The target was the WSC domain of glycerotoxin paralog 1, from the bloodworm Glycera tridactyla. Its binding site spanned a strand, a neighboring helix and the loops around them, and the binder was an antibody Fv.

Target sequence: VGTSLGCYTTSSMASWEDYTLDDGRATTCNQICLQAGYDYFGIQASDKCWCGQKPPVEKVGDGECSTVCVNQANILCGSATTANIYQVYRDR

Starting binder: VH: QLQLQESGPGLVKPSETLTLTCTVSGGLLLIKYLGDVWIRQPPGKGLEWIGHIRYGESTNYNPSLKSRVTVSVDTSKNQFSLKLNSVAATDTALYYCARENSSKYNRSVRIWGQGTLVTVSS VL: QSALTQPASVSGSPGQSITISCTGTSSDIGNRYGVSWYQQHPGKAPELMIYKVNVRPSGVSDRFSGSKSGNTASLTISGLQAEDEADYYCSSYDSNGRAVFGGGTKLTVL

Predicted starting complex, target first:
């Protein structure tokens, strides 16, 4: 999992696909989005995985994404209304 | 890069069994929210869904083919396969393996193999 | 025999807009799984152009748009170009989780 590309409102991600993470891991979200053929993933509230083709459009300040991931404590996991966005890592 | 590649015979005689294999490279099989499917297209005609393998779901088949078709997976070879028994001329088609998104609000076929032509002829 | 009804052909001139319809039932087009559209040029595999009714994958021109009203989905192509000449298929999944396809529409650009 690379560096967060920033904090974005999930209201600007309506065209994105969302999934529930059983293990609360950003790497699991990366794998789902990679295997589904998307280029970006987002983590919201530790357990919601978002997949998308293009970066979202409504970026907000990093302070709006203050949730630490439950099972990956060194990774930011958005908030109730925001997601941290990452580029899908594909060289594995 | 995730790729799906069909392989198998180009020519099969009537009444014999067609077996096709799809090799997945750059990815894995049986991923939650994703499915792996077989779709065919007779020459000059439309697309016909055959069947799927989806994580956590029973295999499902096109009712018109159900009595003759089996789809299976071999995770150790990262392959999934189609077996179609008792083929006839009407089974002549391009056969595609593909990967679908199978989530709550989105079911669509995002990644397609290149297709392999199977001709049923004596 | 297709479960979804599309016109067999449509045509338009370069620069015009055209719409291809896809009619099904509440058990497929009308359900929660969304609608997808595929473009197929001769000798090539289908390519996903629209999913979730109106979402374009990366690399698909914004001249392609989708919509749905009740049990009818529509694909609209604006600013027609010669390379848009192809077969177009709509698809949805039925209540049993099986994919269903329309019969296809041949688009001719005159």
């Amino acid at each position: 999992v690379g560096t967060s590309l920033g904090c974005y409102t999930t209201s600007s991600m309506a065209s994105w696909e969302d999934y529930t993470l059983d293990d609360g891991r950003a790497t699991t979200c990366n794998q789902i989005c990679l295997q589904a053929g998307y280029d970006y993933f987002g983590i919201q509230a530790s357990d919601k995985c978002w997949c998308g083709q293009k970066p979202p459009v409504e970026k907000v300040g990093d302070g709006e994404c203050s949730t630490v991931c439950v099972n990956q404590a060194n990774i930011l996991c958005g908030s109730a209304t925001t997601a941290n966005i990452y580029q899908v890592y594909r060289d594995r | 890069q995730l790729q799906l590649q069909e392989s198998g015979p180009g020519l099969v005689k009537p009444s014999e069994t067609l077996t096709l294999t799809c090799t997945v490279s750059g990815g894995l099989l049986l991923i939650k929210y994703l499915g792996d499917v077989w779709i065919r297209q007779p020459p000059g005609k439309g697309l016909e869904w055959i069947g799927h393998i989806r994580y956590g779901e029973s295999t499902n088949y096109n009712p018109s083919l159900k009595s003759r078709v089996t789809v299976s997976v071999d995770t150790s070879k990262n392959q999934f396969s189609l077996k179609l028994n008792s083929v006839a001329a009407t089974d002549t088609a391009l056969y595609y393996c593909a990967r679908e998104n199978s989530s709550k609000y989105n079911r669509s076929v995002r990644i397609w193999g290149q297709g392999t032509l199977v001709t049923v002829s004596s | 025999q297709s479960a979804l009804t599309q016109p067999a052909s449509v045509s338009g001139s370069p620069g015009q807009s055209i719409t291809i319809s896809c009619t099904g039932t509440s058990s497929d087009i009308g359900n929660r799984y969304g609608v997808s559209w595929y473009q197929q040029h001769p000798g090539k595999a289908p390519e996903l152009m629209i999913y979730k009714v109106n979402v374009r994958p990366s690399g698909v021109s914004d001249r392609f748009s989708g919509s749905k009203s009740g049990n009818t989905a529509s694909l609209t192509i604006s600013g027609l170009q010669a390379e848009d000449e192809a077969d177009y298929y709509c698809s949805s999944y039925d209540s049993n989780g099986r994919a269903v396809f329309g019969g296809g529409t041949k688009l001719t650009v005159l």

On the target, the strand ran from E17 to T20, with D22 just beyond, and the helix presented Q31, I32, Q35 and A36. Binder residues are labelled VH or VL and numbered sequentially along each chain, not by an antibody scheme. Nothing here was measured: the structures and binding outcomes are all predictions.

Round 1 tried VH R110->I in CDR-H3. The arginine had hydrogen-bonded to target Q53 and the backbone of A36 and G37, while resting against G37, Y38 and Q53. Predicted binding improved slightly, and the variant became the parent sequence, the best design so far and the base for further swaps. The isoleucine lay against target A36, and VH S103 stopped packing against target E17. A compact nonpolar contact may have suited this spot better than a charged group that is costly to strip of water.

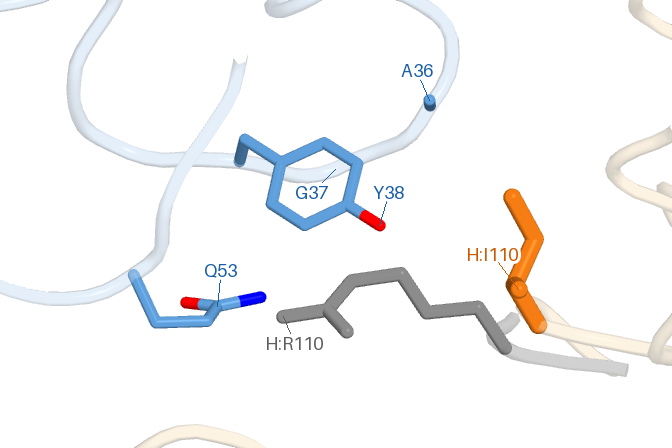
VH R110->I beside target A36, G37, Y38 and Q53, with the old side chain gray, the new one orange and the target residues blue. Only one of the repeated predictions is pictured each time, with dashes for its possible hydrogen bonds; the text goes by what most predictions agree on, which may be fewer bonds.

Round 2 made the swap VH L34->F in CDR-H1, where leucine had rested on target Q35 and A36. The variant was expected to bind far more weakly than the parent sequence and was dropped. It could not be placed on the target with confidence, so its contacts were unknown. Possibly the rigid ring was too bulky for the space against the helix.

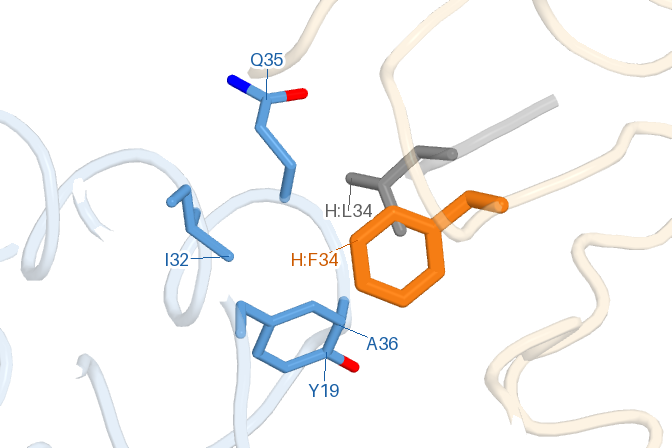
VH L34->F with target Y19, I32, Q35 and A36.

Round 3 tested VH L28->I, at a CDR-H1 position whose backbone hydrogen-bonded to target Q35. Checked in silico, it looked like a wash, and leucine stayed. Isoleucine kept the bond and also leaned on Q35. A bond made by the backbone can survive a change of side chain, which probably helped here.

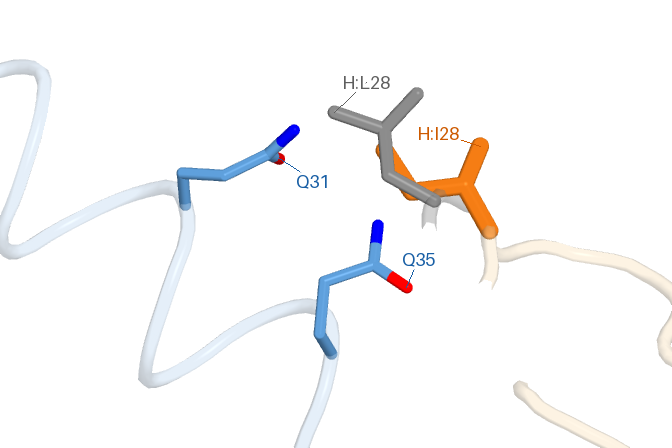
VH L28->I near target Q31 and Q35.

Round 4 introduced VH Y33->G in CDR-H1. The tyrosine had lain against target Y19 and hydrogen-bonded to the backbone of T20. With this swap applied, binding was predicted to fall steeply, so the parent sequence stood. No reliable pose emerged. Glycine offers neither ring nor hydroxyl and makes a loop more flexible, so the swap probably removed an anchor on the strand.

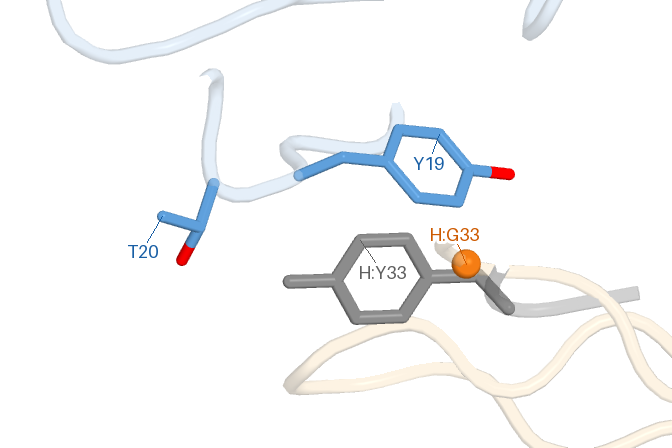
VH Y33->G with target Y19 and T20.

Round 5 reversed a charge in CDR-H3 with VH K104->D. The lysine had no lasting contact with the target. The computed binding call was essentially unchanged, and the swap was not kept. Aspartate found no steady partner either, which may explain the indifference. Hydrogen bonds appeared from VH Q1 to target R90 and from VL Y51 to target E17, without evident benefit.

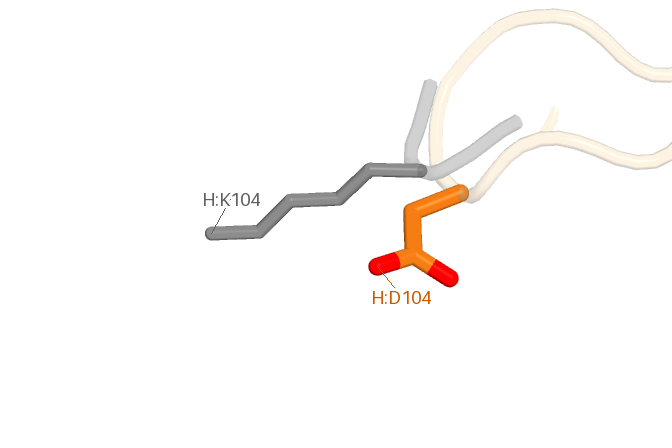
VH K104->D, with the old binder laid onto the new pose and no target residue close enough to draw.

Round 6 tried VH K32->N, replacing a CDR-H1 lysine that formed a salt bridge with target D22. Weaker binding than the parent sequence was predicted, and lysine was retained. The asparagine only grazed target I32. New contacts elsewhere, including VH I31 against target Q31, apparently could not make up for the lost charge pair.

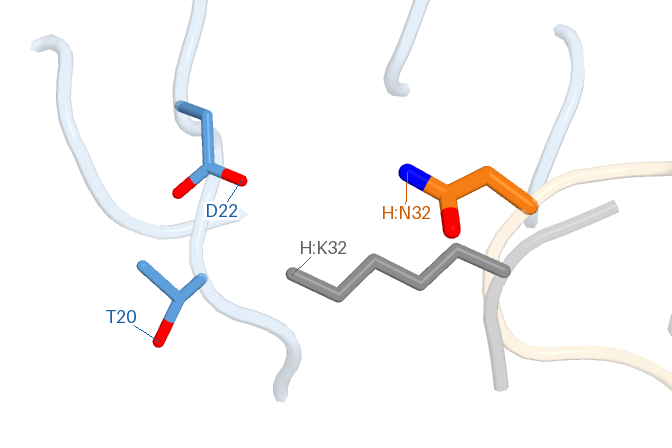
VH K32->N near target T20 and D22.

Round 7 moved to the framework with VL Y51->H. The tyrosine had brushed target S15, E17 and Y38. In silico this looked like an upgrade, and it entered the parent sequence. Histidine kept only a faint contact with target Y38, while neighboring VL K52 gained a hydrogen bond to the backbone of target A14. The smaller ring may have let that lysine settle against the target loop.

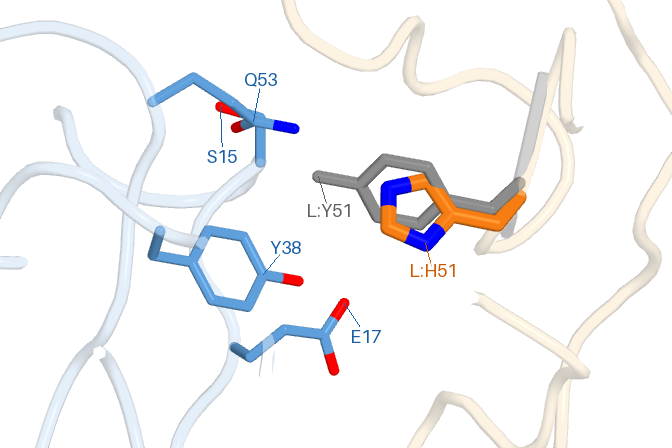
VL Y51->H with target S15, E17, Y38 and Q53.

Round 8 tested VL P57->L in CDR-L2, where proline had just reached target Q53. With leucine in place, modelled binding stayed about flat, and proline remained. The leucine packed against Q53, and the VL S58 backbone hydrogen-bonded to it. However, VH I31 came away from target I32 and Q35, and VH R99 lost its bond to the Q35 backbone, so gains and losses may have cancelled.

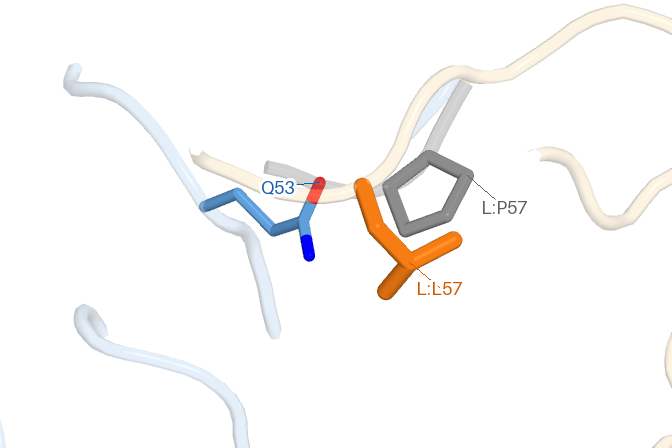
VL P57->L beside target Q53.

Round 9 combined VH G26->S in CDR-H1 with VL H51->T. The glycine had no steady target contact, and the histidine had only skimmed target Y38. The predicted binding call improved on the parent sequence, and both swaps were carried forward. Neither new residue held a lasting contact with the target, so the contacts did not explain the gain, and neither swap could be credited alone.

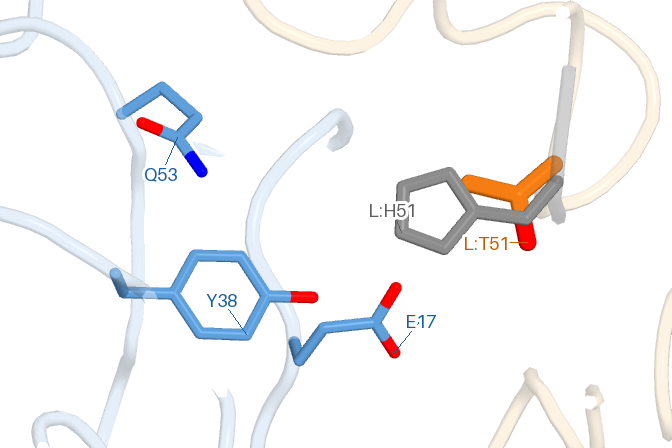
VL H51->T with target E17, Y38 and Q53.

Round 10 paired VH Y33->G with VL Y93->V in CDR-L3. By then VH Y33 lay against target Y19, T20 and I32 and still bonded to the T20 backbone, whereas VL Y93 had no steady contact. The variant was expected to bind far more weakly and was discarded. Glycine scarcely reached target Y19, and valine found no partner. VL K52 gained a salt bridge to target E17 but lost its bond to A14, and VH R99 lost a bond to target Q35. Round 4 pointed to the glycine as the likely cause, though the valine could have contributed.

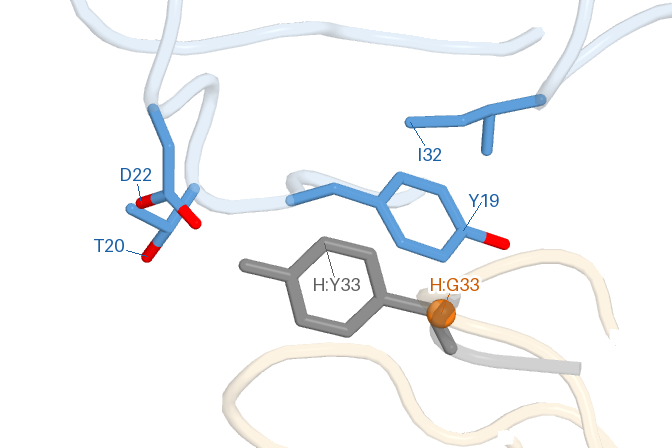
VH Y33->G among target Y19, T20, D22 and I32.

Round 11 tried VH L34->Y, replacing the leucine that sat on target Q35 and A36. Checked computationally, it looked like a large downgrade, and leucine stayed. The tyrosine touched target E17, Y19, A36 and Y38 and hydrogen-bonded to Y19, but the pose shifted, taking VH L2 off target Q35 and VH I31 off target I32. Together with round 2, this suggested that an aromatic ring here could not fit without disturbing the grip on the helix.

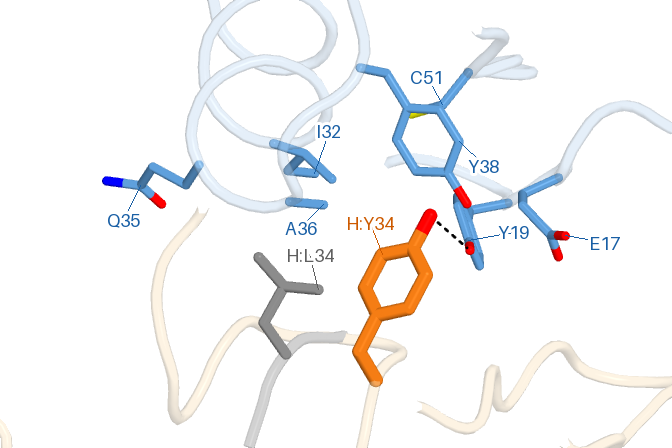
VH L34->Y with target residues including E17, Y19, Q35, A36 and Y38.

Round 12 made the swap VH L28->Q. In this parent sequence, the leucine both packed against target Q35 and bonded to it through the backbone. With glutamine there, binding was predicted to go down, and the swap was set aside. Glutamine preserved those contacts and added a hydrogen bond to target Q31. Other contacts formed too, but VH I31 left target I32, and bonds from VH R99 to target Q35 and from VH S103 to target E17 were lost. The rearrangement probably cost more than it returned.

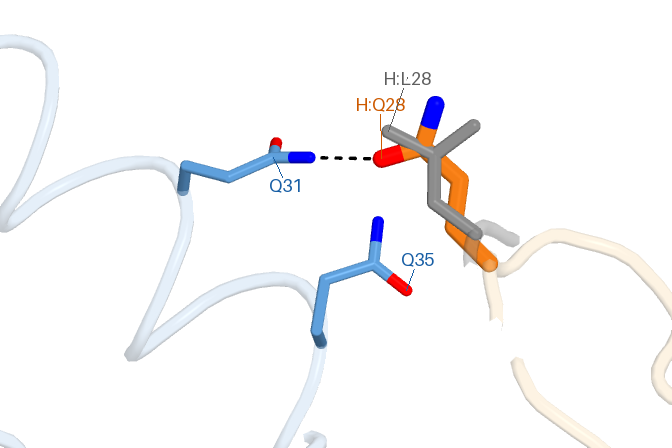
VH L28->Q near target Q31 and Q35.

Round 13 applied VH L28->I to the current parent sequence, replacing the same leucine against target Q35. This time the variant was expected to bind more weakly, and it was not kept. Isoleucine held the same contacts, but VH I31 moved from target I32 to Q31, VH Y33 traded its bond to the target T20 backbone for one to the D22 backbone, and VH N101 lost its bond to target Y19. Branching close to the backbone may have nudged the loop in a way that the earlier parent sequence tolerated and this one did not.

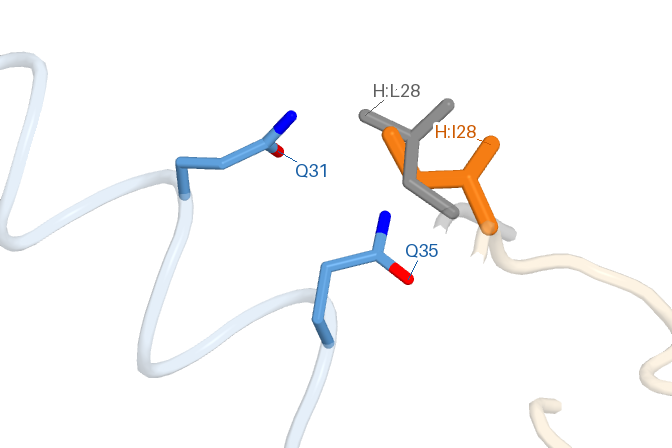
VH L28->I beside target Q31 and Q35.

Round 14 tested VH K104->Y. The lysine now rested on target D18 and shared a backbone-to-backbone hydrogen bond with it, although it also sat near the like charge of target K48. In silico the swap looked like a probable downgrade, so lysine remained. Tyrosine made only glancing contact with D18, and packing was lost between VH Y33 and target I32 and between VH S103 and target E17. Loosening the hold on D18 may have outweighed any relief from repulsion. In round 5 there had been no such hold to lose.

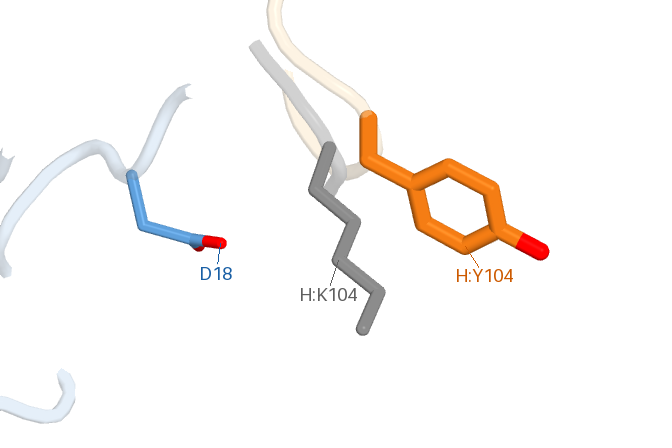
VH K104->Y with target D18.

The best design overall came from round 9 and differed from the start by VH G26->S, VH R110->I and VL Y51->T, the last by way of histidine. It was predicted to bind far better than the starting binder, with moderate confidence in the modelled interface.

Final binder: VH: QLQLQESGPGLVKPSETLTLTCTVSSGLLLIKYLGDVWIRQPPGKGLEWIGHIRYGESTNYNPSLKSRVTVSVDTSKNQFSLKLNSVAATDTALYYCARENSSKYNRSVIIWGQGTLVTVSS VL: QSALTQPASVSGSPGQSITISCTGTSSDIGNRYGVSWYQQHPGKAPELMITKVNVRPSGVSDRFSGSKSGNTASLTISGLQAEDEADYYCSSYDSNGRAVFGGGTKLTVL

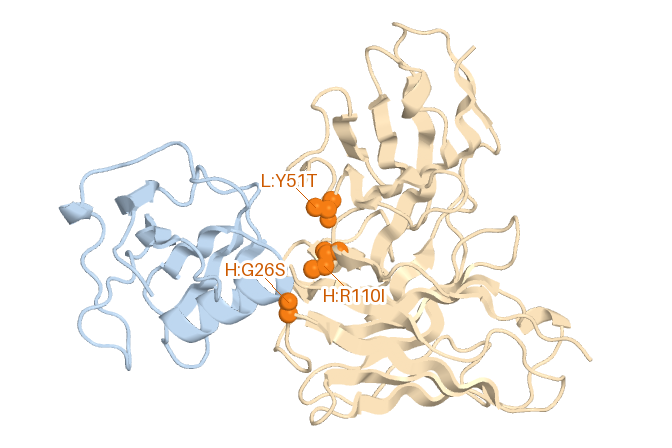
The whole final complex, with the target pale blue, the binder pale orange and the side chains that differ from the start as orange spheres.

The predictions favored a binder whose CDR-H1 bridged the target's strand and helix. That meant tyrosine at VH 33 against target Y19, T20 and I32, a positive charge at VH 32 for target D22, and aliphatic side chains on the helix, namely leucines at VH 28 and 34 alongside VH I31 and L2. In CDR-H3, the polar VH R99, N101, S103 and N106 bonded to target Q35, Y19 and E17, though none was varied. Lysine was probably worth keeping at VH 104, and isoleucine was slightly preferred to arginine at VH 110. At the edge, the predictions favored a residue smaller than tyrosine at VL 51, with threonine tested only alongside VH S26. They disfavored glycine at VH 33, aromatic rings at VH 34, loss of the VH K32 salt bridge, and swaps at VH 28 that added contacts while displacing established ones.